Designing a nanobody against a cyclic nucleotide-binding domain

The target is a cyclic nucleotide-binding domain-containing protein from Maritalea, and the sequence used here may be just one domain of it. The binding site is mostly helical, with some loop and strand residues at its edges.

Target sequence: MALEKMIEVLGQVSFFQNFSQDQIKLVAFVSDFRHVQQGDLLVQEGDVAEGAFILVSGRLAVEHKGGTHHDSVIEDAGALIGDMALLAATPRAASMRALTECEVVFVPRTHFKKLIQTYPELGEMMSSHIRQSLSNYVGNLTSIRAKLKSG

The binder is a nanobody of 124 residues, numbered sequentially along the chain and not by an antibody scheme.

Starting design: EVQLVESGGGLVQPGGSLRLSCAASGRLFGYYLMGWYRQAPGKGRELVAGILSGAGLIGYADSVKGRFTISRDNAKNTLYLQMNSLRPEDTAVYYCAFERFDLSSPRGPSPFYWGQGTLVTVSS

A model of the two together, with the target as the first chain:
Amino acid sequence: MALEKMIEVLGQVSFFQNFSQDQIKLVAFVSDFRHVQQGDLLVQEGDVAEGAFILVSGRLAVEHKGGTHHDSVIEDAGALIGDMALLAATPRAASMRALTECEVVFVPRTHFKKLIQTYPELGEMMSSHIRQSLSNYVGNLTSIRAKLKSG
Amino acid sequence: EVQLVESGGGLVQPGGSLRLSCAASGRLFGYYLMGWYRQAPGKGRELVAGILSGAGLIGYADSVKGRFTISRDNAKNTLYLQMNSLRPEDTAVYYCAFERFDLSSPRGPSPFYWGQGTLVTVSS
Repeated sequence: MALEKMIEVLGQVSFFQNFSQDQIKLVAFVSDFRHVQQGDLLVQEGDVAEGAFILVSGRLAVEHKGGTHHDSVIEDAGALIGDMALLAATPRAASMRALTECEVVFVPRTHFKKLIQTYPELGEMMSSHIRQSLSNYVGNLTSIRAKLKSG
Repeated sequence: EVQLVESGGGLVQPGGSLRLSCAASGRLFGYYLMGWYRQAPGKGRELVAGILSGAGLIGYADSVKGRFTISRDNAKNTLYLQMNSLRPEDTAVYYCAFERFDLSSPRGPSPFYWGQGTLVTVSS
């Protein structure tokens, strides 16, 4: 883990735009860089999600089973993949395959939940971000509130 | 104010072990990271291992995972780094560090305290 590099990377991600430097350090401390070779999967549909990813560089194709290739491409640096996986152990909704070599940050759910349980200020910031994302997601029936520890 | 004093460095053969100690004095309260950094000749300091207060989460640099173990004795106010399977590339000055945070403030860097360092040399 290169903590100083991780702090720098996370500080430029729009998801963390309103986080304090110390809050970013906490998230950085529990996060890992991962590299994915062109053609390899980052995640496989149906696997239980163990955390969220943040794209640092490269391009990821979204793939669905059943022969439908629908294919949106995730290429914006700072894109957060699987925000729900930070809160709940749910199956990945789609596979993601590297179209180029990719660098990502992985934020593991178990460590992240420990952080938000231990540091209330971080928990409040995360809850606010998730509520805002949910309000923007009109067609999605998944309930973020049912997956957050109430209160 | 926090004062940190490292000990336990020395010369060791590849494959050997050392245990570093860091005695802390002063008041260790609030939210903080306490850990070990190292600086090899001609390079910057890098975090080797750390423990977060409260959460108790421990992190390691990839280059030392499985070989080094950080631990803390709260009764003695002492931080340890057990270094096993040492390699020549582990040669560095090792520093104990303490960083206090304020999670409610968007300000710049939090107070950071360092020890004097202890030299570890891994050489045949």

All the structures and binding effects that follow come from computation, and none has been measured. Each round mutates the best design so far, called the template, and is compared with it.

At the start, binder Leu33 and Leu52 rest against target Phe29, and binder Tyr31 against target Tyr119. Binder Leu57 lies on target His111, Lys114 and Leu115, while the CDR3 loop reaches from target Asp22 across to target Glu121.

In round 1, Tyr31Gly/Gly54Pro/Leu103Asn is expected to weaken binding greatly. The variant has no reliable modelled position on the target, so we can reason only from the old contacts. Binder Tyr31 in CDR1 loses the ring that lies against target Tyr119. Binder Leu103 in CDR3, which packs against target Asp22, Gln23, Leu26, Tyr119 and Glu121, becomes polar. Proline also restricts the CDR2 backbone near target Thr118. Any of these could be responsible, and the template stays.

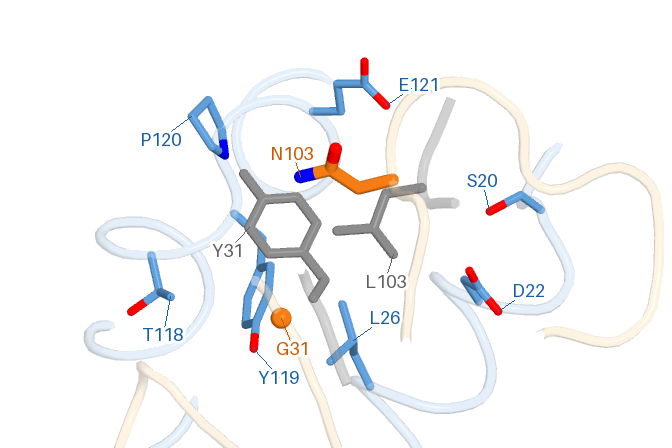
Leu103Asn and Tyr31Gly with target Leu26, Tyr119 and Glu121, with old side chains in gray, new ones in orange and target residues in blue. These views use one predicted model apiece and draw its polar contacts as dashes; the description keeps to bonds found in a majority of the models.

Round 2 assesses Phe101Ser/Ser105Gly, whose predicted binding is far weaker than the template's. Again no dependable complex emerges. Both positions are in CDR3, where binder Phe101 covers target Asp22 and Leu26 and binder Ser105 only grazes target Ser20. Serine would offer Leu26 little nonpolar surface, and glycine may loosen the loop. Neither mutation is kept.

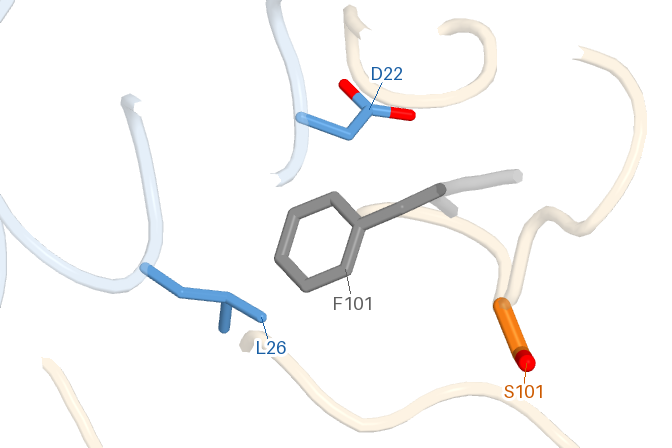
Phe101Ser beside target Asp22 and Leu26, with the variant laid onto the earlier design's pose.

For round 3, my guess is that Asp102Asn/Arg107Ser strengthens binding. Binder residue 102 makes a backbone hydrogen bond to target Asp22 both before and after, while residue 107 gives up a faint contact with target Gln21. The contacts alone do not explain the gain. Asparagine keeps the shape of aspartate without its charge, so it may relieve repulsion from Asp22, though the two CDR3 mutations are not tested apart. This variant becomes the template.

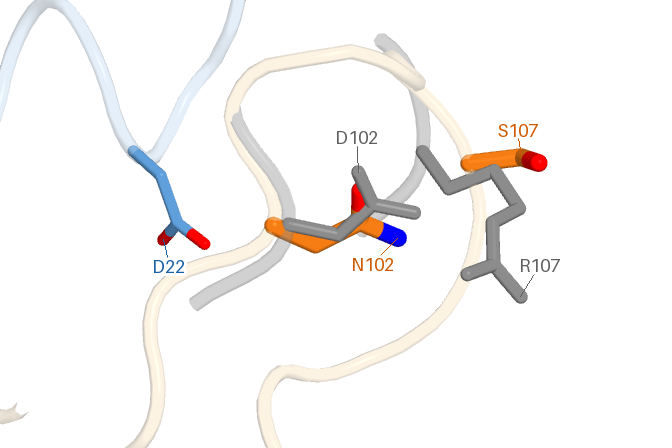
Asp102Asn and Arg107Ser, shown with target Asp22.

Here's my read on round 4, Leu52Met/Gly54Thr: probably a large loss in affinity. The variant cannot be placed with confidence. In the template, binder Leu52 in CDR2 fits against target Leu26 and Phe29. Methionine is also nonpolar, but it is longer and more flexible and may fit less snugly. Threonine at 54 could instead disturb a turn that needs the backbone freedom of glycine. We keep the template.

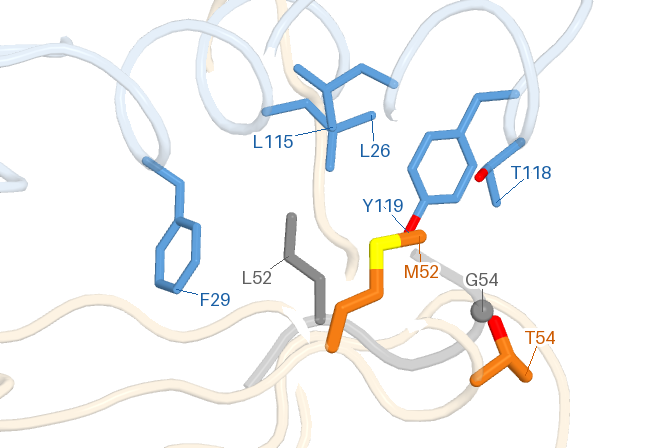
Leu52Met and Gly54Thr near target Leu26, Phe29 and Thr118, with the variant overlaid on the earlier pose.

Round 5 changes the binder by Tyr31Leu/Leu52Tyr/Gly54Gln, and the predicted outcome is a steep decline. No convincing binding arrangement remains. Leucine at 31 cannot offer target Tyr119 an aromatic partner, and tyrosine at 52 may be too bulky beside target Leu26 and Phe29. Notice that every variant replacing binder Gly54 has fared poorly, but always alongside other mutations, so its role is only suspected. The template stands.

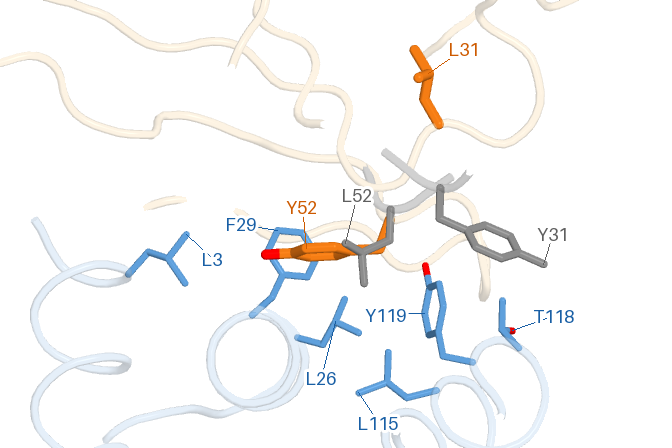
Leu52Tyr and Tyr31Leu with target Leu26, Phe29 and Tyr119, the variant being laid onto the earlier pose.

The round 6 variant, Leu33Asn/Glu99Gln, will presumably bind much more weakly than the template. Its position on the target is unresolved. Binder Leu33 in CDR1 packs against target Phe29, a poor partner for a polar amide. Binder Glu99 in CDR3 forms a salt bridge with target Lys25 but also sits near the like charge of target Asp22. Glutamine would remove the attraction along with the repulsion, which may be a poor trade. Both mutations are dropped.

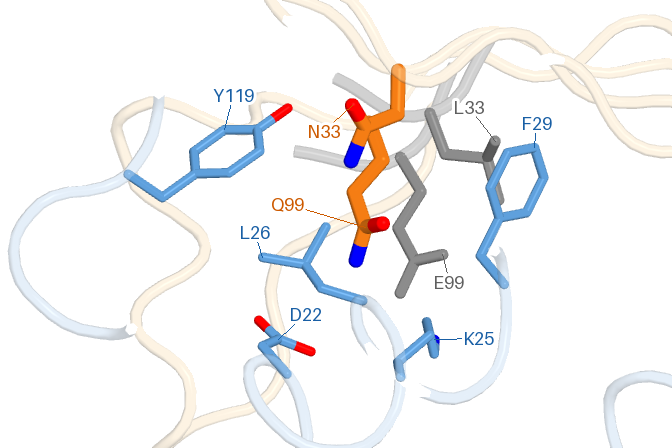
Glu99Gln and Leu33Asn with target Asp22, Lys25 and Phe29, superimposed on the earlier pose.

In round 7, Phe29Ser/Ser104Arg is expected to improve binding. The mutated Phe29 is the binder's own, in CDR1, and neither it nor the serine holds a steady target contact. In CDR3, binder Ser104 only brushes target Glu121, whereas the long, positive arginine packs against it and forms a salt bridge. That pairing is the likeliest source of the gain, although it is not isolated. Binder Glu99 loses its packing against target Lys25. Both mutations enter the template.

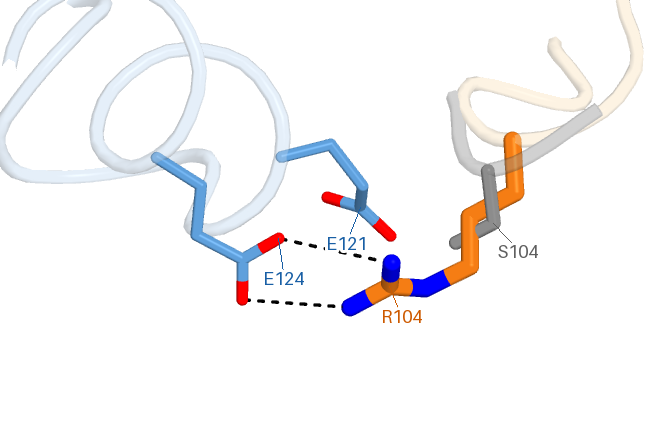
Ser104Arg with target Glu121 and Glu124.

Round 8 assesses Leu103Trp/Arg104His, and its computed binding is weaker than the template's. Tryptophan at binder 103 packs against the same target residues as leucine, but the backbone hydrogen bonds that Leu103 makes in this template, to target Ser20 and Gln23, disappear. Perhaps the larger ring displaces the loop. Histidine, shorter than arginine and mostly neutral, loses the salt bridge and scarcely reaches target Glu121. The template is retained.

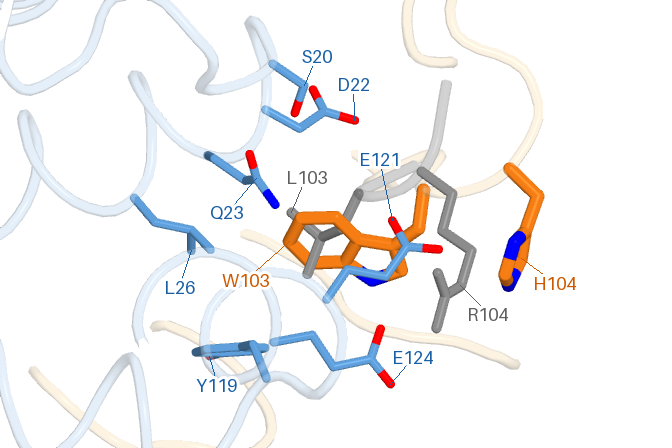
Leu103Trp and Arg104His with target Ser20, Gln23, Leu26 and Glu121.

For round 9, my guess is that Gly50Leu/Ala55Lys weakens binding severely. There is no trustworthy complex to inspect. Both mutations enlarge small CDR2 residues. Binder Gly50 just meets target Phe29, and binder Ala55 nestles against target Thr118 and Tyr119, with a backbone hydrogen bond to the latter. Crowding is plausible at either spot, and lysine would also bring positive charge near target Lys114. Neither is carried forward.

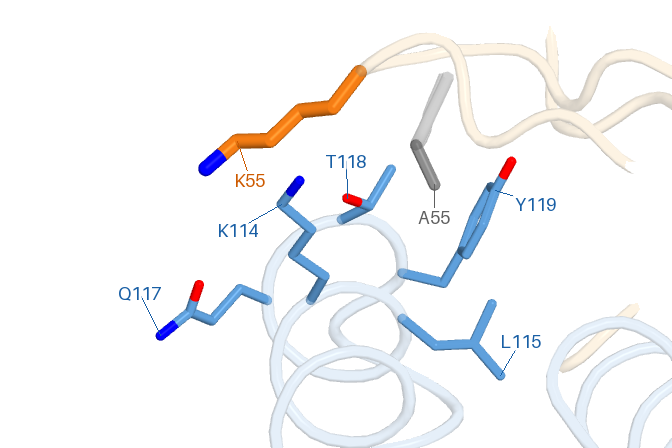
Ala55Lys with target Lys114, Thr118 and Tyr119.

My read on round 10, Ala55Ser/Phe101Leu/Pro111Glu, is a probable gain in affinity. Serine at binder 55 keeps the contacts of alanine, adds packing against target Lys114 and makes a further hydrogen bond to target Tyr119. A small hydroxyl side chain thus seems to suit this spot. Leucine at 101 touches target Asp22, Lys25 and Leu26 only lightly, so the fuller packing of phenylalanine appears dispensable here. Binder residue 111 in CDR3 has no steady contact either way, and binder Glu99 packs against Lys25 again. The credit cannot be divided, and all three mutations join the template.

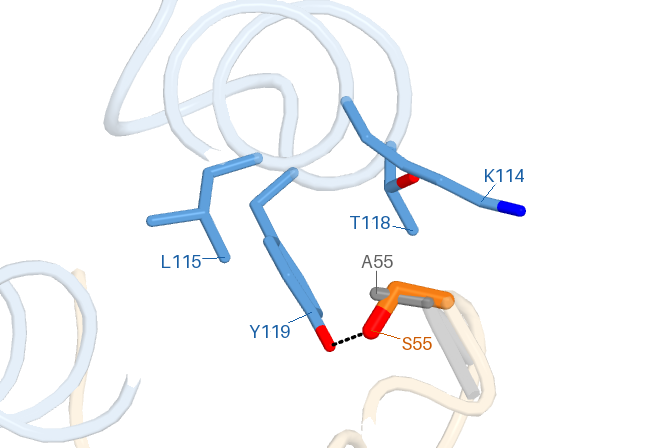
Ala55Ser with target Lys114, Leu115, Thr118 and Tyr119.

Round 11 introduces Ile58Thr/Phe112Leu, and the predicted outcome is essentially no change. Binder residue 58 in CDR2 skims target Phe29 as either isoleucine or threonine, and residue 112 in CDR3 makes no lasting contact. Framework Leu47 of the binder picks up packing against target Met1, with no evident benefit. These peripheral positions seem tolerant, and the template stays as it is.

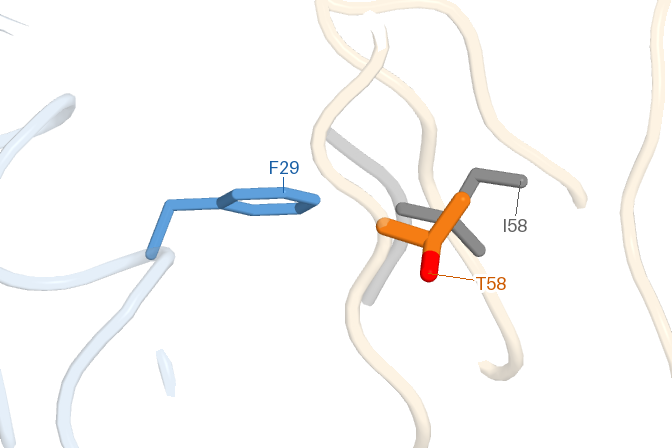
Ile58Thr beside target Phe29.

The round 12 variant, Gly59Met/Arg104Tyr, will presumably bind far more weakly than the template. The modelled nanobody shifts on the target. Binder Gly59 in CDR2 lies just against target Phe29, but methionine ends up on target Ile144 and Leu148. Tyrosine at 104 loses the salt bridge to target Glu121 and only grazes target Ala93, Ala94 and Asn136, while binder Leu103 leaves target Gln23. Added bulk at 59, lost charge at 104, or both may unseat the binder. The variant is set aside.

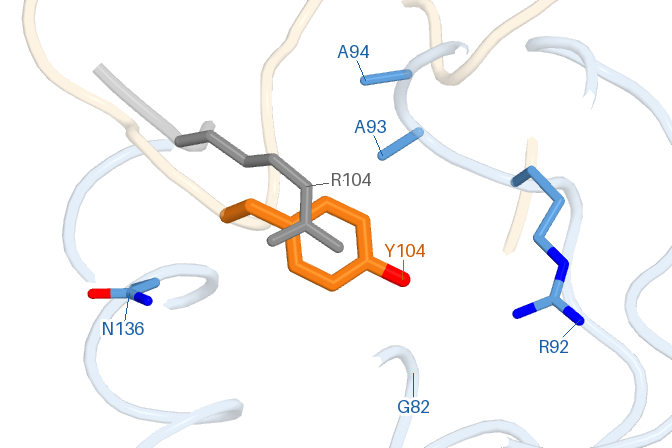
Arg104Tyr near target Ala93, Ala94 and Asn136, with the old binder laid onto the new pose.

In round 13, Asn102Glu/Leu103Arg is expected to weaken binding sharply. Glutamate at binder 102 keeps the backbone hydrogen bond to target Asp22 but restores a negative charge nearby. Arginine at 103 gives up the broad packing of leucine and its backbone bond to target Gln23, making only glancing contact with target Asp22 and Glu121. Despite those acidic neighbours, the spot seems to call for a nonpolar group against target Leu26 and Tyr119. CDR2 also suffers: binder Ser53 and Ser55 each lose a hydrogen bond to Tyr119, and Ser55 no longer packs against target Lys114. We keep the template.

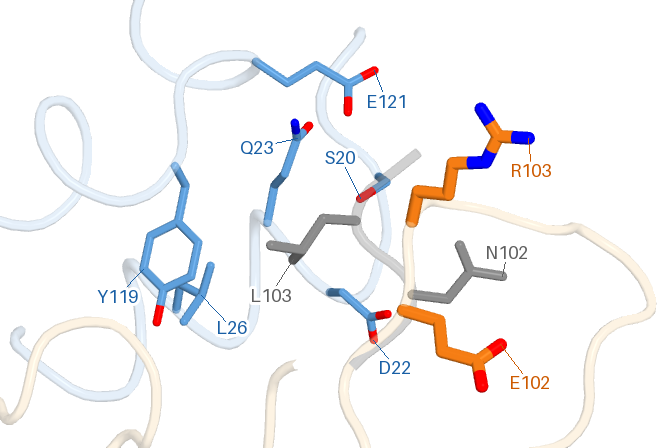
Leu103Arg and Asn102Glu with target Asp22, Leu26, Tyr119 and Glu121.

Round 14 assesses Leu28Thr/Ile58Thr/Arg100Lys, whose predicted binding is on par with the template's. Binder residue 28 in CDR1 has no steady contact before or after, and threonine at 58 again just reaches target Phe29. Lysine at 100 in CDR3 preserves both the positive charge and the light contact with target Asp22. Little changes at the interface, and the mutations are not adopted.

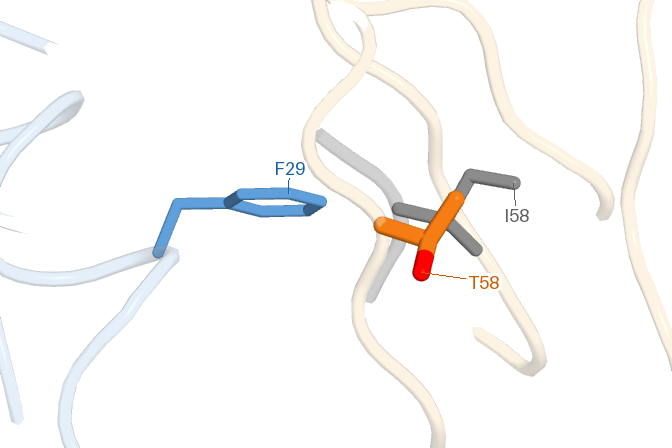
Ile58Thr with target Phe29.

For round 15, my guess is that Ser53Phe/Gly59Tyr weakens binding greatly. The nanobody moves, and neither new CDR2 ring finds a steady target contact. Binder residue 53 loses its backbone hydrogen bond to target Tyr119, Glu99 loses packing against target Lys25, and Leu103 detaches from target Gln23. A side-chain mutation can break a backbone bond by moving the backbone, and these rings may simply be too large for the original fit. The template is unchanged.

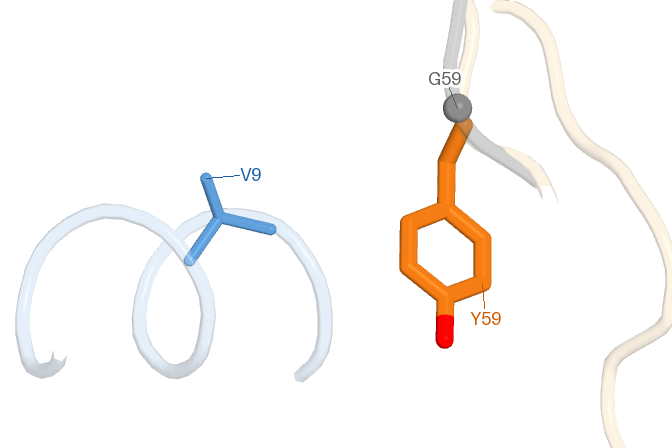
Gly59Tyr with target Val9, the old binder being overlaid on the new pose.

My read on round 16, Gly59Asp/Glu99Pro, is probably a large loss in affinity. No reliable placement is found. Aspartate at binder 59 would put both a side chain and a charge beside the nonpolar target Phe29. Proline at 99 cannot form the salt bridge with target Lys25 and may distort the base of CDR3. Either could suffice, and both are discarded.

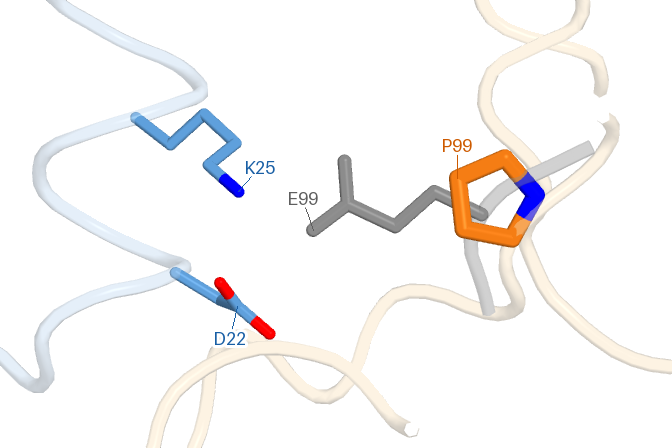
Glu99Pro with target Asp22 and Lys25, the variant being laid onto the earlier pose.

Round 17 makes the change Leu57Gly/Leu101Arg, and the predicted outcome is a severe decline. The complex is too uncertain to read. Glycine removes the CDR2 side chain that packs against target His111, Lys114 and Leu115. Arginine at binder 101 would place a bulky positive group near target Lys25 and Leu26, although target Asp22 is also close. The two effects cannot be separated, and the template stays.

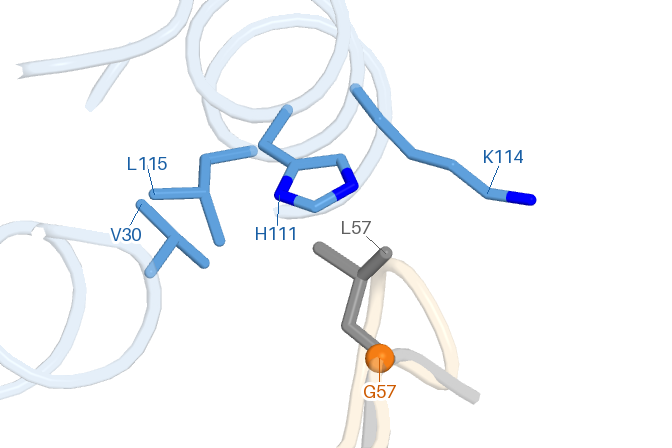
Leu57Gly with target His111, Lys114 and Leu115, superimposed on the earlier pose.

The best design overall is the template from round 10, which carries Phe29Ser/Ala55Ser/Phe101Leu/Asp102Asn/Ser104Arg/Arg107Ser/Pro111Glu. It is predicted to bind far better than the starting design, and its interface is modelled with confidence.

Final design: EVQLVESGGGLVQPGGSLRLSCAASGRLSGYYLMGWYRQAPGKGRELVAGILSGSGLIGYADSVKGRFTISRDNAKNTLYLQMNSLRPEDTAVYYCAFERLNLRSPSGPSEFYWGQGTLVTVSS

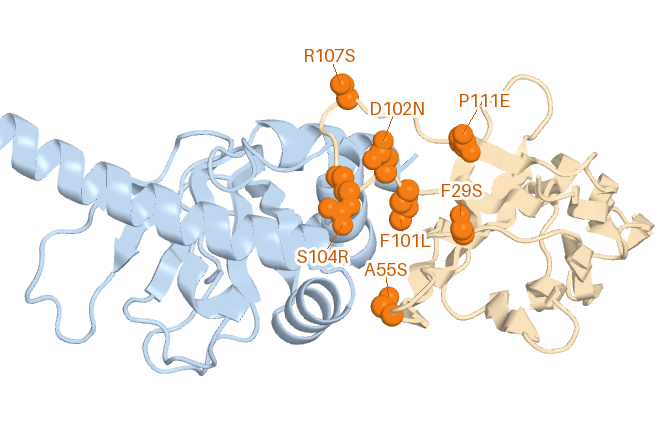
The whole final complex, with the target in pale blue, the binder in pale orange and side chains that differ from the start as orange spheres.

What, then, does this target want? Since the mutations came in groups, each preference is an inference. The predictions favor a well-fitted nonpolar core: binder leucines at 33 and 52 against target Phe29, at 57 against target Leu115 and its neighbours, and at 103 against target Leu26 and Tyr119, with binder Tyr31 also on Tyr119. They favor small residues at binder 53 and 55 that hydrogen bond to Tyr119, and a nonpolar residue at 101.

Around that core, the predictions favor matched charges: binder Glu99 with target Lys25, and binder Arg104 with target Glu121. The final model also pairs binder framework Lys65 with target Asp32. Target Asp22 is met by neutral hydrogen-bonding partners, binder Ser110 and the backbone of Asn102. Binder positions 28, 58 and 112, and a conservative swap at 100, appear to matter little. The predictions argue against replacing binder glycines 50, 54 and 59, adding bulk at 53 or 55, putting an acid at 102, or trading the core leucines for polar, charged, tiny or oversized residues.